# Reading the interface of a minibinder against a Paenibacillus thioredoxin domain-containing protein

The target is a thioredoxin domain-containing protein from Paenibacillus, or possibly one domain of it: MLDTPVPTSVAASVPDERAVFFFAPLCGTCKLAEQMLAIVQEAPAAVPVVKLNINFAPVLRQRWKIASVPALVLLKDGRPVQTEYAMRSVTDLYELLRRDKR

The starting design is an 86-residue minibinder: NPEADMLIRIMKKDYKKTKKQYLINKKYYLKAVHGIEVEVEVGEEEKELEKIIKKLSPAELRANIENDAKLMTLFKNDIEKLKREQ

A model of the two together, with the target as the first chain:
Amino acid sequence: MLDTPVPTSVAASVPDERAVFFFAPLCGTCKLAEQMLAIVQEAPAAVPVVKLNINFAPVLRQRWKIASVPALVLLKDGRPVQTEYAMRSVTDLYELLRRDKR
Amino acid sequence: NPEADMLIRIMKKDYKKTKKQYLINKKYYLKAVHGIEVEVEVGEEEKELEKIIKKLSPAELRANIENDAKLMTLFKNDIEKLKREQ
């Protein structure tokens, strides 16, 4: 999981199944969400999550219409297919992030 | 149910870690704000964490205590939910 800011044009380099977690510094609910995501990432069936500081991703924020942080964006083939703002439990996040959830 | 068992195991491990962190933050908060000495067992794995916590302001300690309490509650509720659904 990347903890550093990434360039605004990152979508083309993302693997087929991946998610992007948007956060801001000094955001308490972002900290809770990040801690829950870290637990989910210990499960081998979970797709990888890239962390992005929203303040360093203005192009992606605009393009993907990110309304607030924390936000989890599910990607398929580099394109957003679902955005989640309600990160309420480890179990809910695992169900969002597990591979082959068809 | 092996997926539920796996998640419960991971959450129980992180609950124990979070509880220790909570207790260490609370130790230093009580000392700094109320002059109360509380004994908390600190193992080798917590020594570096304690060094960081010891330097925090009362406001930072309170924020950490509140965050850890919320996380422990989330883990407990999620574990109970998984056990009921088995």

The site spans two helical stretches of the target. One carries K31, L32, Q35, M36, I39 and E42, followed by loop residues A43 and P44. The other follows loop residue S89 and carries V90, T91 and Y94.

The binder meets this surface with helix 1, which lies against target I39, E42, A43, V90 and Y94, and helix 3, which reaches from target K31 to T91. All structures and effects on binding here are a prediction model's estimates, presumably sensible but never measured. Each trial makes one substitution in the baseline, the best design so far.

## 1. L74->I

What happens when binder L74, in helix 3, becomes its isomer isoleucine?

Result: The substitution is predicted to be strongly advantageous, and I74 enters the baseline. Both side chains rest against target M36. Elsewhere, binder M6 gains contact with target P44 and binder D78 with target S89, while binder K13 loses its salt bridge to target E42. Isoleucine branches closer to the backbone and may seat the helix better, though the contacts do not fully explain so large a gain.

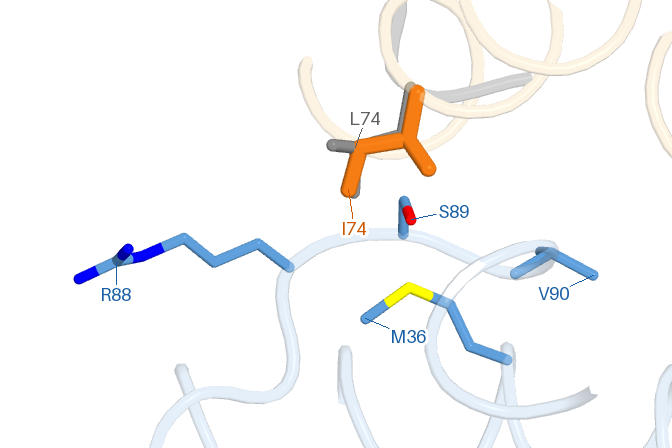
L74->I near target M36 and V90, with the old side chain gray, the new one orange and target residues blue. Here and below, any dashes link polar atoms that lie close in one sampled model; only those that persist from model to model count as bonds in the text.

## 2. D78->E

How does a longer acid fare at binder position 78, in helix 3?

Result: Glutamate is predicted to be severely damaging. The aspartate hydrogen-bonds to the backbone of target V90 and T91 and to the T91 side chain. Glutamate keeps these bonds, but both it and binder L82 lose their packing against target T91. The extra methylene probably shifts the fit, at a cost that the return of binder K13's salt bridge does not offset.

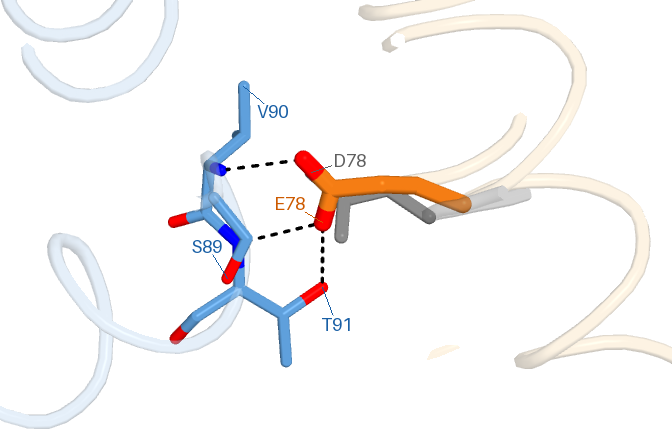
D78->E beside target S89, V90 and T91.

## 3. D78->V

What if binder D78 becomes a compact, nonpolar valine?

Result: This is predicted to be very damaging, and the binder can no longer be placed reliably on the target. Valine's side chain cannot accept hydrogen bonds, so it would presumably leave the backbone of target V90 and T91 without a partner.

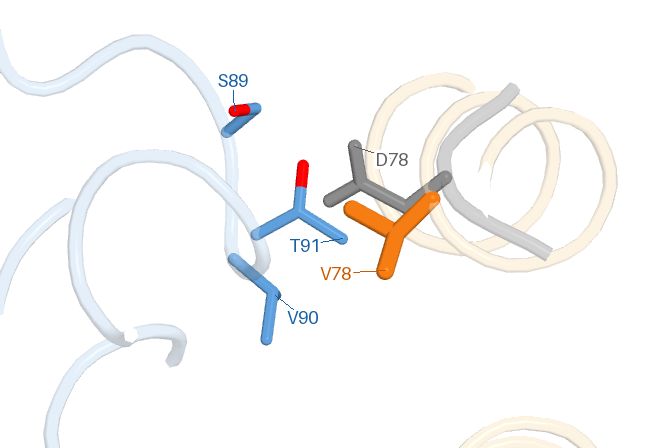
D78->V laid onto the baseline pose, with target S89, V90 and T91.

## 4. D78->N

How does asparagine, similar in shape but neutral, compare with binder D78?

Result: It is predicted to be highly damaging, with no dependable bound arrangement. Target V90 and T91 sit at the start of a helix, where free backbone NH groups tend to favor a negative charge. Aspartate may therefore supply a cap that an amide cannot match.

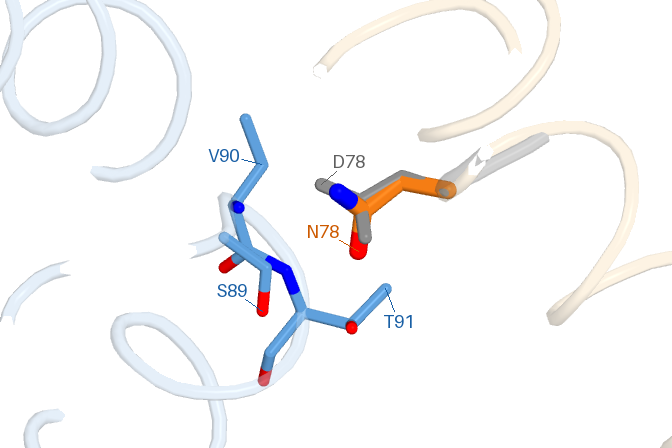
D78->N superimposed on the baseline pose, near target S89, V90 and T91.

## 5. M11->D

What does aspartate do in place of binder M11, in helix 1?

Result: The prediction is a strongly damaging change. Methionine lies against target I39 and V90, linking the two halves of the site. The variant's placement is uncertain, but burying a charge between these nonpolar residues would likely be costly.

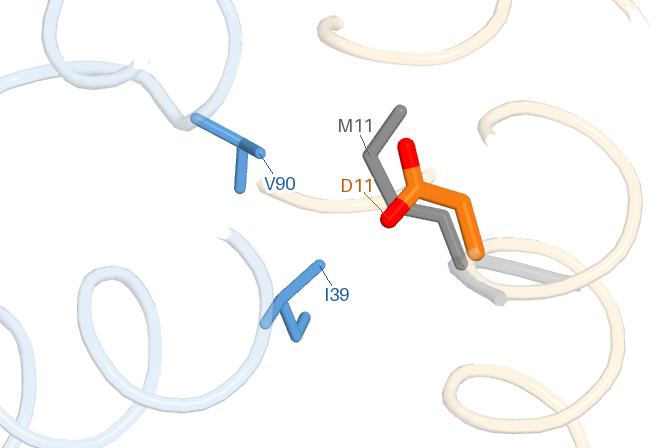
M11->D laid onto the baseline pose, with target I39 and V90.

## 6. D78->L

How does leucine serve in place of binder D78?

Result: Leucine is predicted to be severely damaging, and no trustworthy complex emerges. It branches at the same carbon as aspartate but ends in methyl groups. A similar outline apparently cannot replace the hydrogen bonds to target V90 and T91.

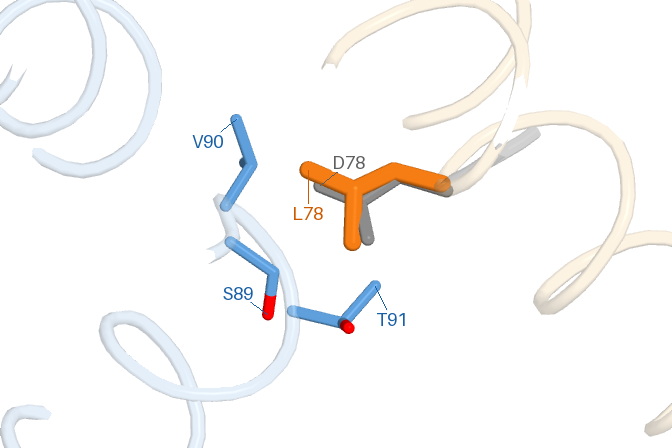
D78->L overlaid on the baseline pose, beside target S89, V90 and T91.

## 7. L7->R

What follows when binder L7, in helix 1, becomes arginine?

Result: The exchange is predicted to be very damaging. Leucine presses against target Y94, whereas the variant finds no well-defined position. Arginine can stack on aromatic rings, but here its length and charge probably fit poorly in a space suited to a compact hydrophobic group.

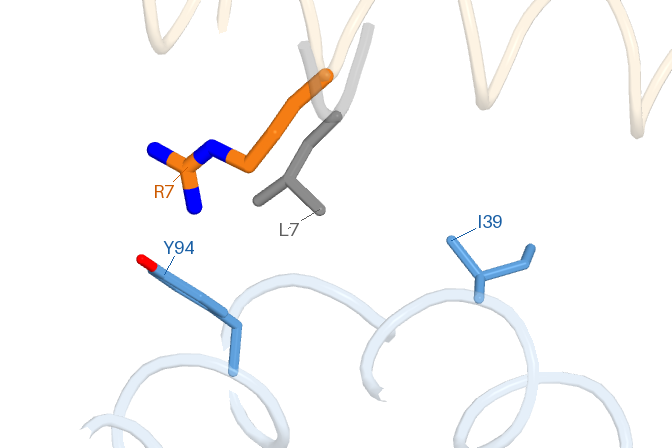
L7->R laid onto the baseline pose, with target I39 and Y94.

## 8. N67->S

What is the effect of shortening binder N67, in helix 3, to serine?

Result: Serine is predicted to be damaging, though less so than the preceding substitutions. Asparagine touches target K31 and L32 and hydrogen-bonds to target Q35, while serine only grazes L32. It seems too short to reach the same partners.

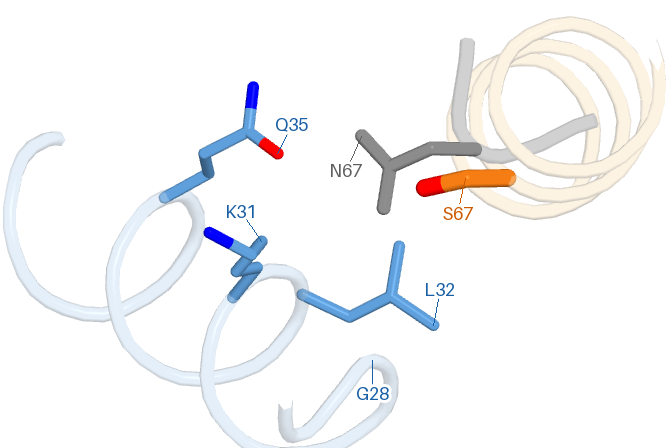
N67->S among target G28, K31, L32 and Q35.

## 9. D78->M

How does a flexible methionine fare in place of binder D78?

Result: The computed effect is highly damaging, and the binding geometry is left unresolved. Methionine can adapt its shape, but its sulfur is a weak hydrogen-bond acceptor and likely a poor partner for target V90 and T91.

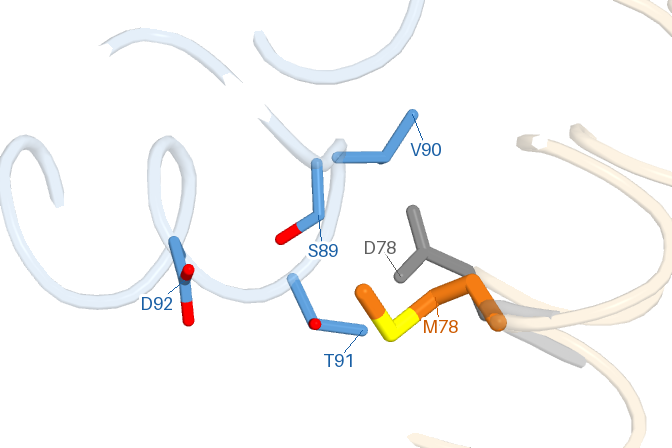
D78->M superimposed on the baseline pose, with target S89, V90, T91 and D92.

## 10. I74->Q

What if binder I74 becomes a polar glutamine?

Result: Glutamine is predicted to be strongly damaging, so I74 stays. Isoleucine offers target M36 a hydrocarbon surface. The variant gives no reliable contacts to inspect, but an amide here would plausibly shed water without gaining hydrogen bonds in return.

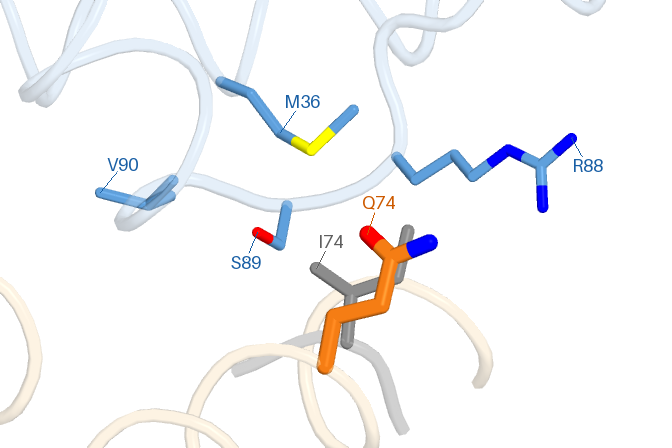
I74->Q near target M36, R88, S89 and V90.

## 11. M6->F

What does an aromatic ring do at binder position 6, in helix 1?

Result: Phenylalanine is predicted to be tolerated, with no clear change, and the baseline keeps M6. Methionine touches target A43 and P44, and the ring reaches target E42 as well. Extra contact at this edge of the site appears to add little.

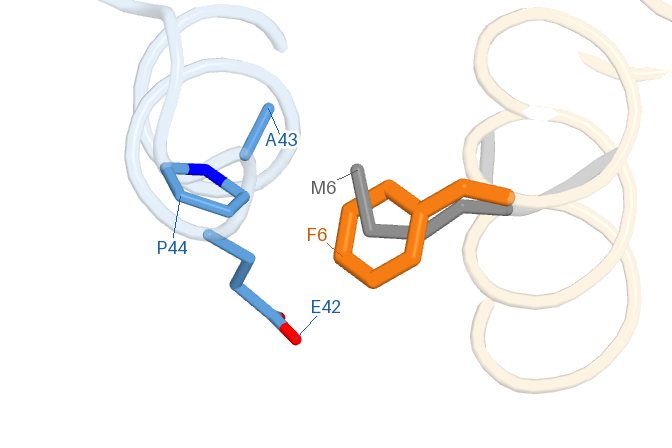
M6->F beside target E42, A43 and P44.

## 12. L71->Q

How does glutamine compare with binder L71, in helix 3?

Result: This substitution is predicted to be severely damaging. Leucine nestles against target L32 and Q35. Glutamine still touches L32 and forms hydrogen bonds to its backbone and to Q35. However, binder N67 loses its own bond to target Q35 and its contact with target K31, and binder D78 loses packing against target T91. The new bonds seem not to repay the disturbed neighbors and lost nonpolar surface.

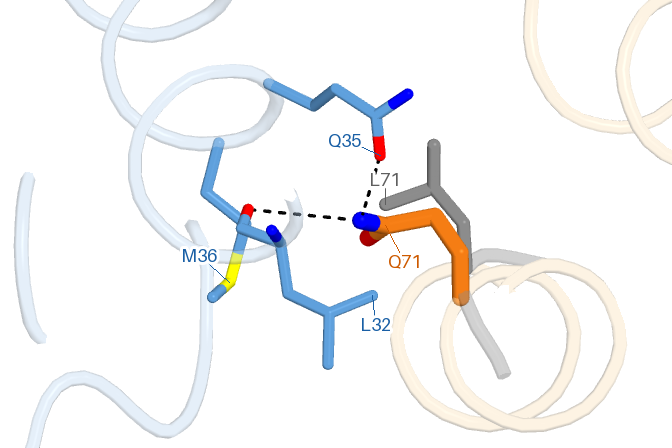
L71->Q with target L32, Q35 and M36.

## 13. I10->G

What happens when glycine removes the side chain of binder I10, in helix 1?

Result: The removal is predicted to be tolerated, leaving the design about level with the baseline, which retains I10. Isoleucine contacts target I39 and E42, while glycine merely brushes I39. The contacts do not explain why this costs so little, especially as glycine usually destabilizes helices.

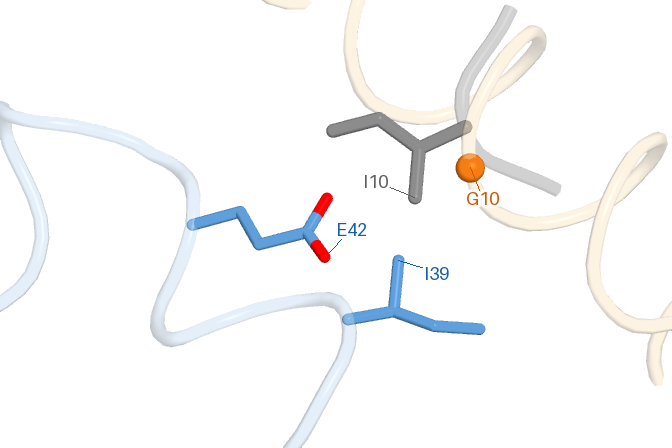
I10->G near target I39 and E42.

## 14. D78->A

What comes of trimming binder D78 to alanine?

Result: Alanine is predicted to be very damaging and yields no convincing docked structure. It is unlikely to crowd anything, so the simplest inference is that losing the carboxylate's bonds to target V90 and T91 is itself the problem.

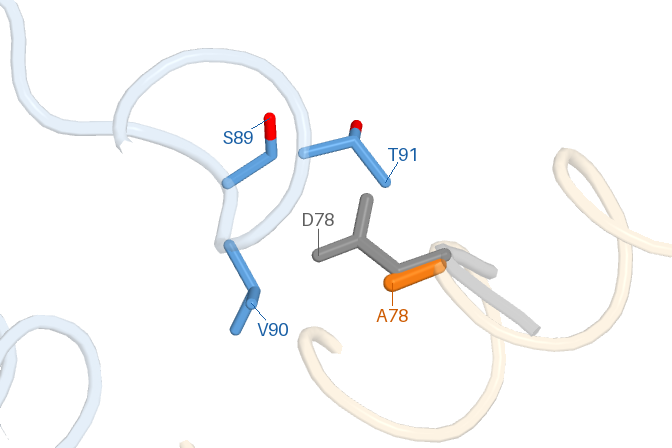
D78->A overlaid on the baseline pose, with target S89, V90 and T91.

## 15. F75->I

How does the smaller isoleucine fare in place of binder F75, in helix 3?

Result: The change is predicted to be highly advantageous, and I75 joins I74 in the baseline. Phenylalanine touches target I39 and V90, whereas isoleucine keeps only I39. Binder I74 now reaches target L32, binder I10 meets target A43, and binder K13 regains its salt bridge to target E42. Meanwhile, binder I10 and M11 lose target I39, and binder N67 loses target L32. Removing the bulky ring may let both helices settle more comfortably against the site.

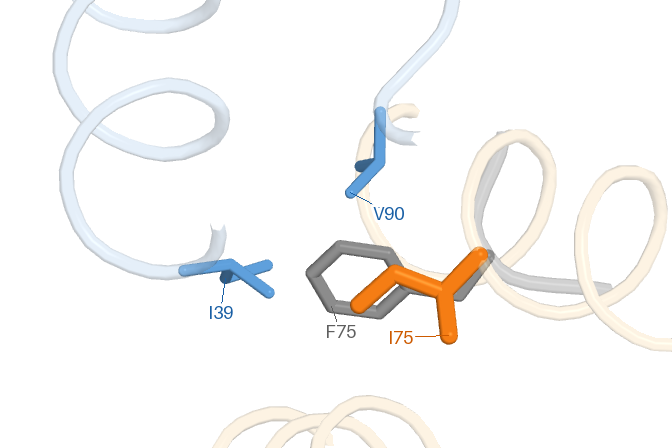
F75->I beside target I39 and V90.

## 16. K13->R

What if binder K13, in helix 1, carries its positive charge on arginine instead?

Result: Arginine is predicted to be tolerated but essentially neutral, so K13 remains. Either residue forms a salt bridge with target E42, which suggests that the shape of the charged group matters little here.

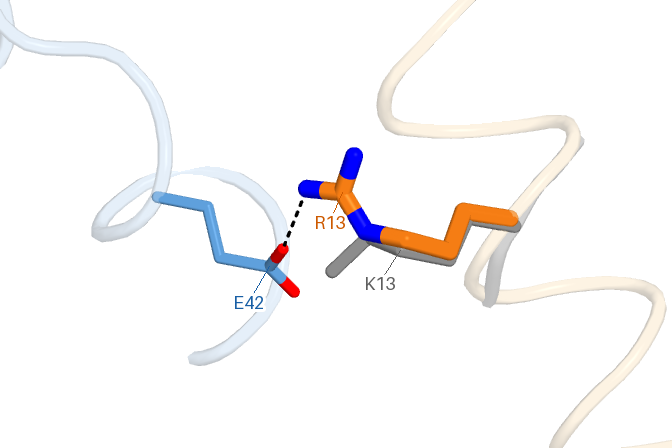
K13->R with target E42.

## What the predictions favor

The best design overall carries L74->I and F75->I and is predicted to bind far better than the start: NPEADMLIRIMKKDYKKTKKQYLINKKYYLKAVHGIEVEVEVGEEEKELEKIIKKLSPAELRANIENDAKLMTIIKNDIEKLKREQ

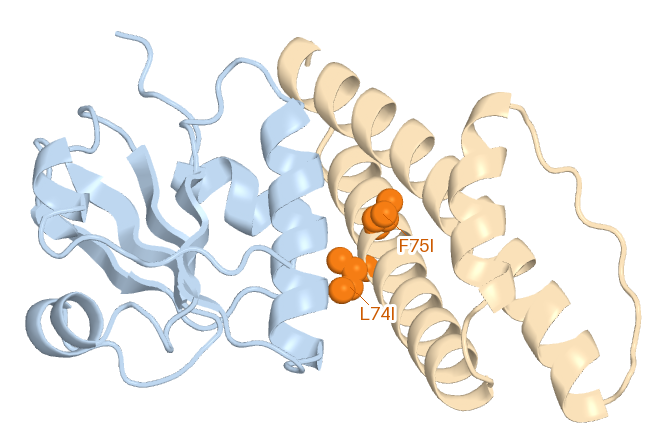
The whole final complex, with the target pale blue, the binder pale orange and the substituted side chains I74 and I75 as orange spheres.

The predictions favor a hydrophobic center with a precise polar anchor beside it. On binder helix 3, L71, I74 and I75 cover target L32, M36 and I39, with isoleucine preferred over leucine at 74 and over phenylalanine at 75. On binder helix 1, L7 and M11 cover target Y94 and V90. The anchor is binder D78, whose short carboxylate meets the backbone of target V90 and T91 and far outperforms every replacement tried. Binder N67 adds an amide long enough to reach target Q35.

Binder positions 6, 10 and 13 look more forgiving, although each is tested with only one alternative. The final model also pairs binder E3, N64 and K81 with target R98, K31 and D92, respectively, but no trial tests their worth.

To preserve predicted binding, avoid charged or polar side chains at binder positions 7, 11, 71 and 74, avoid shortening N67, and avoid changing either the length or the charge of D78.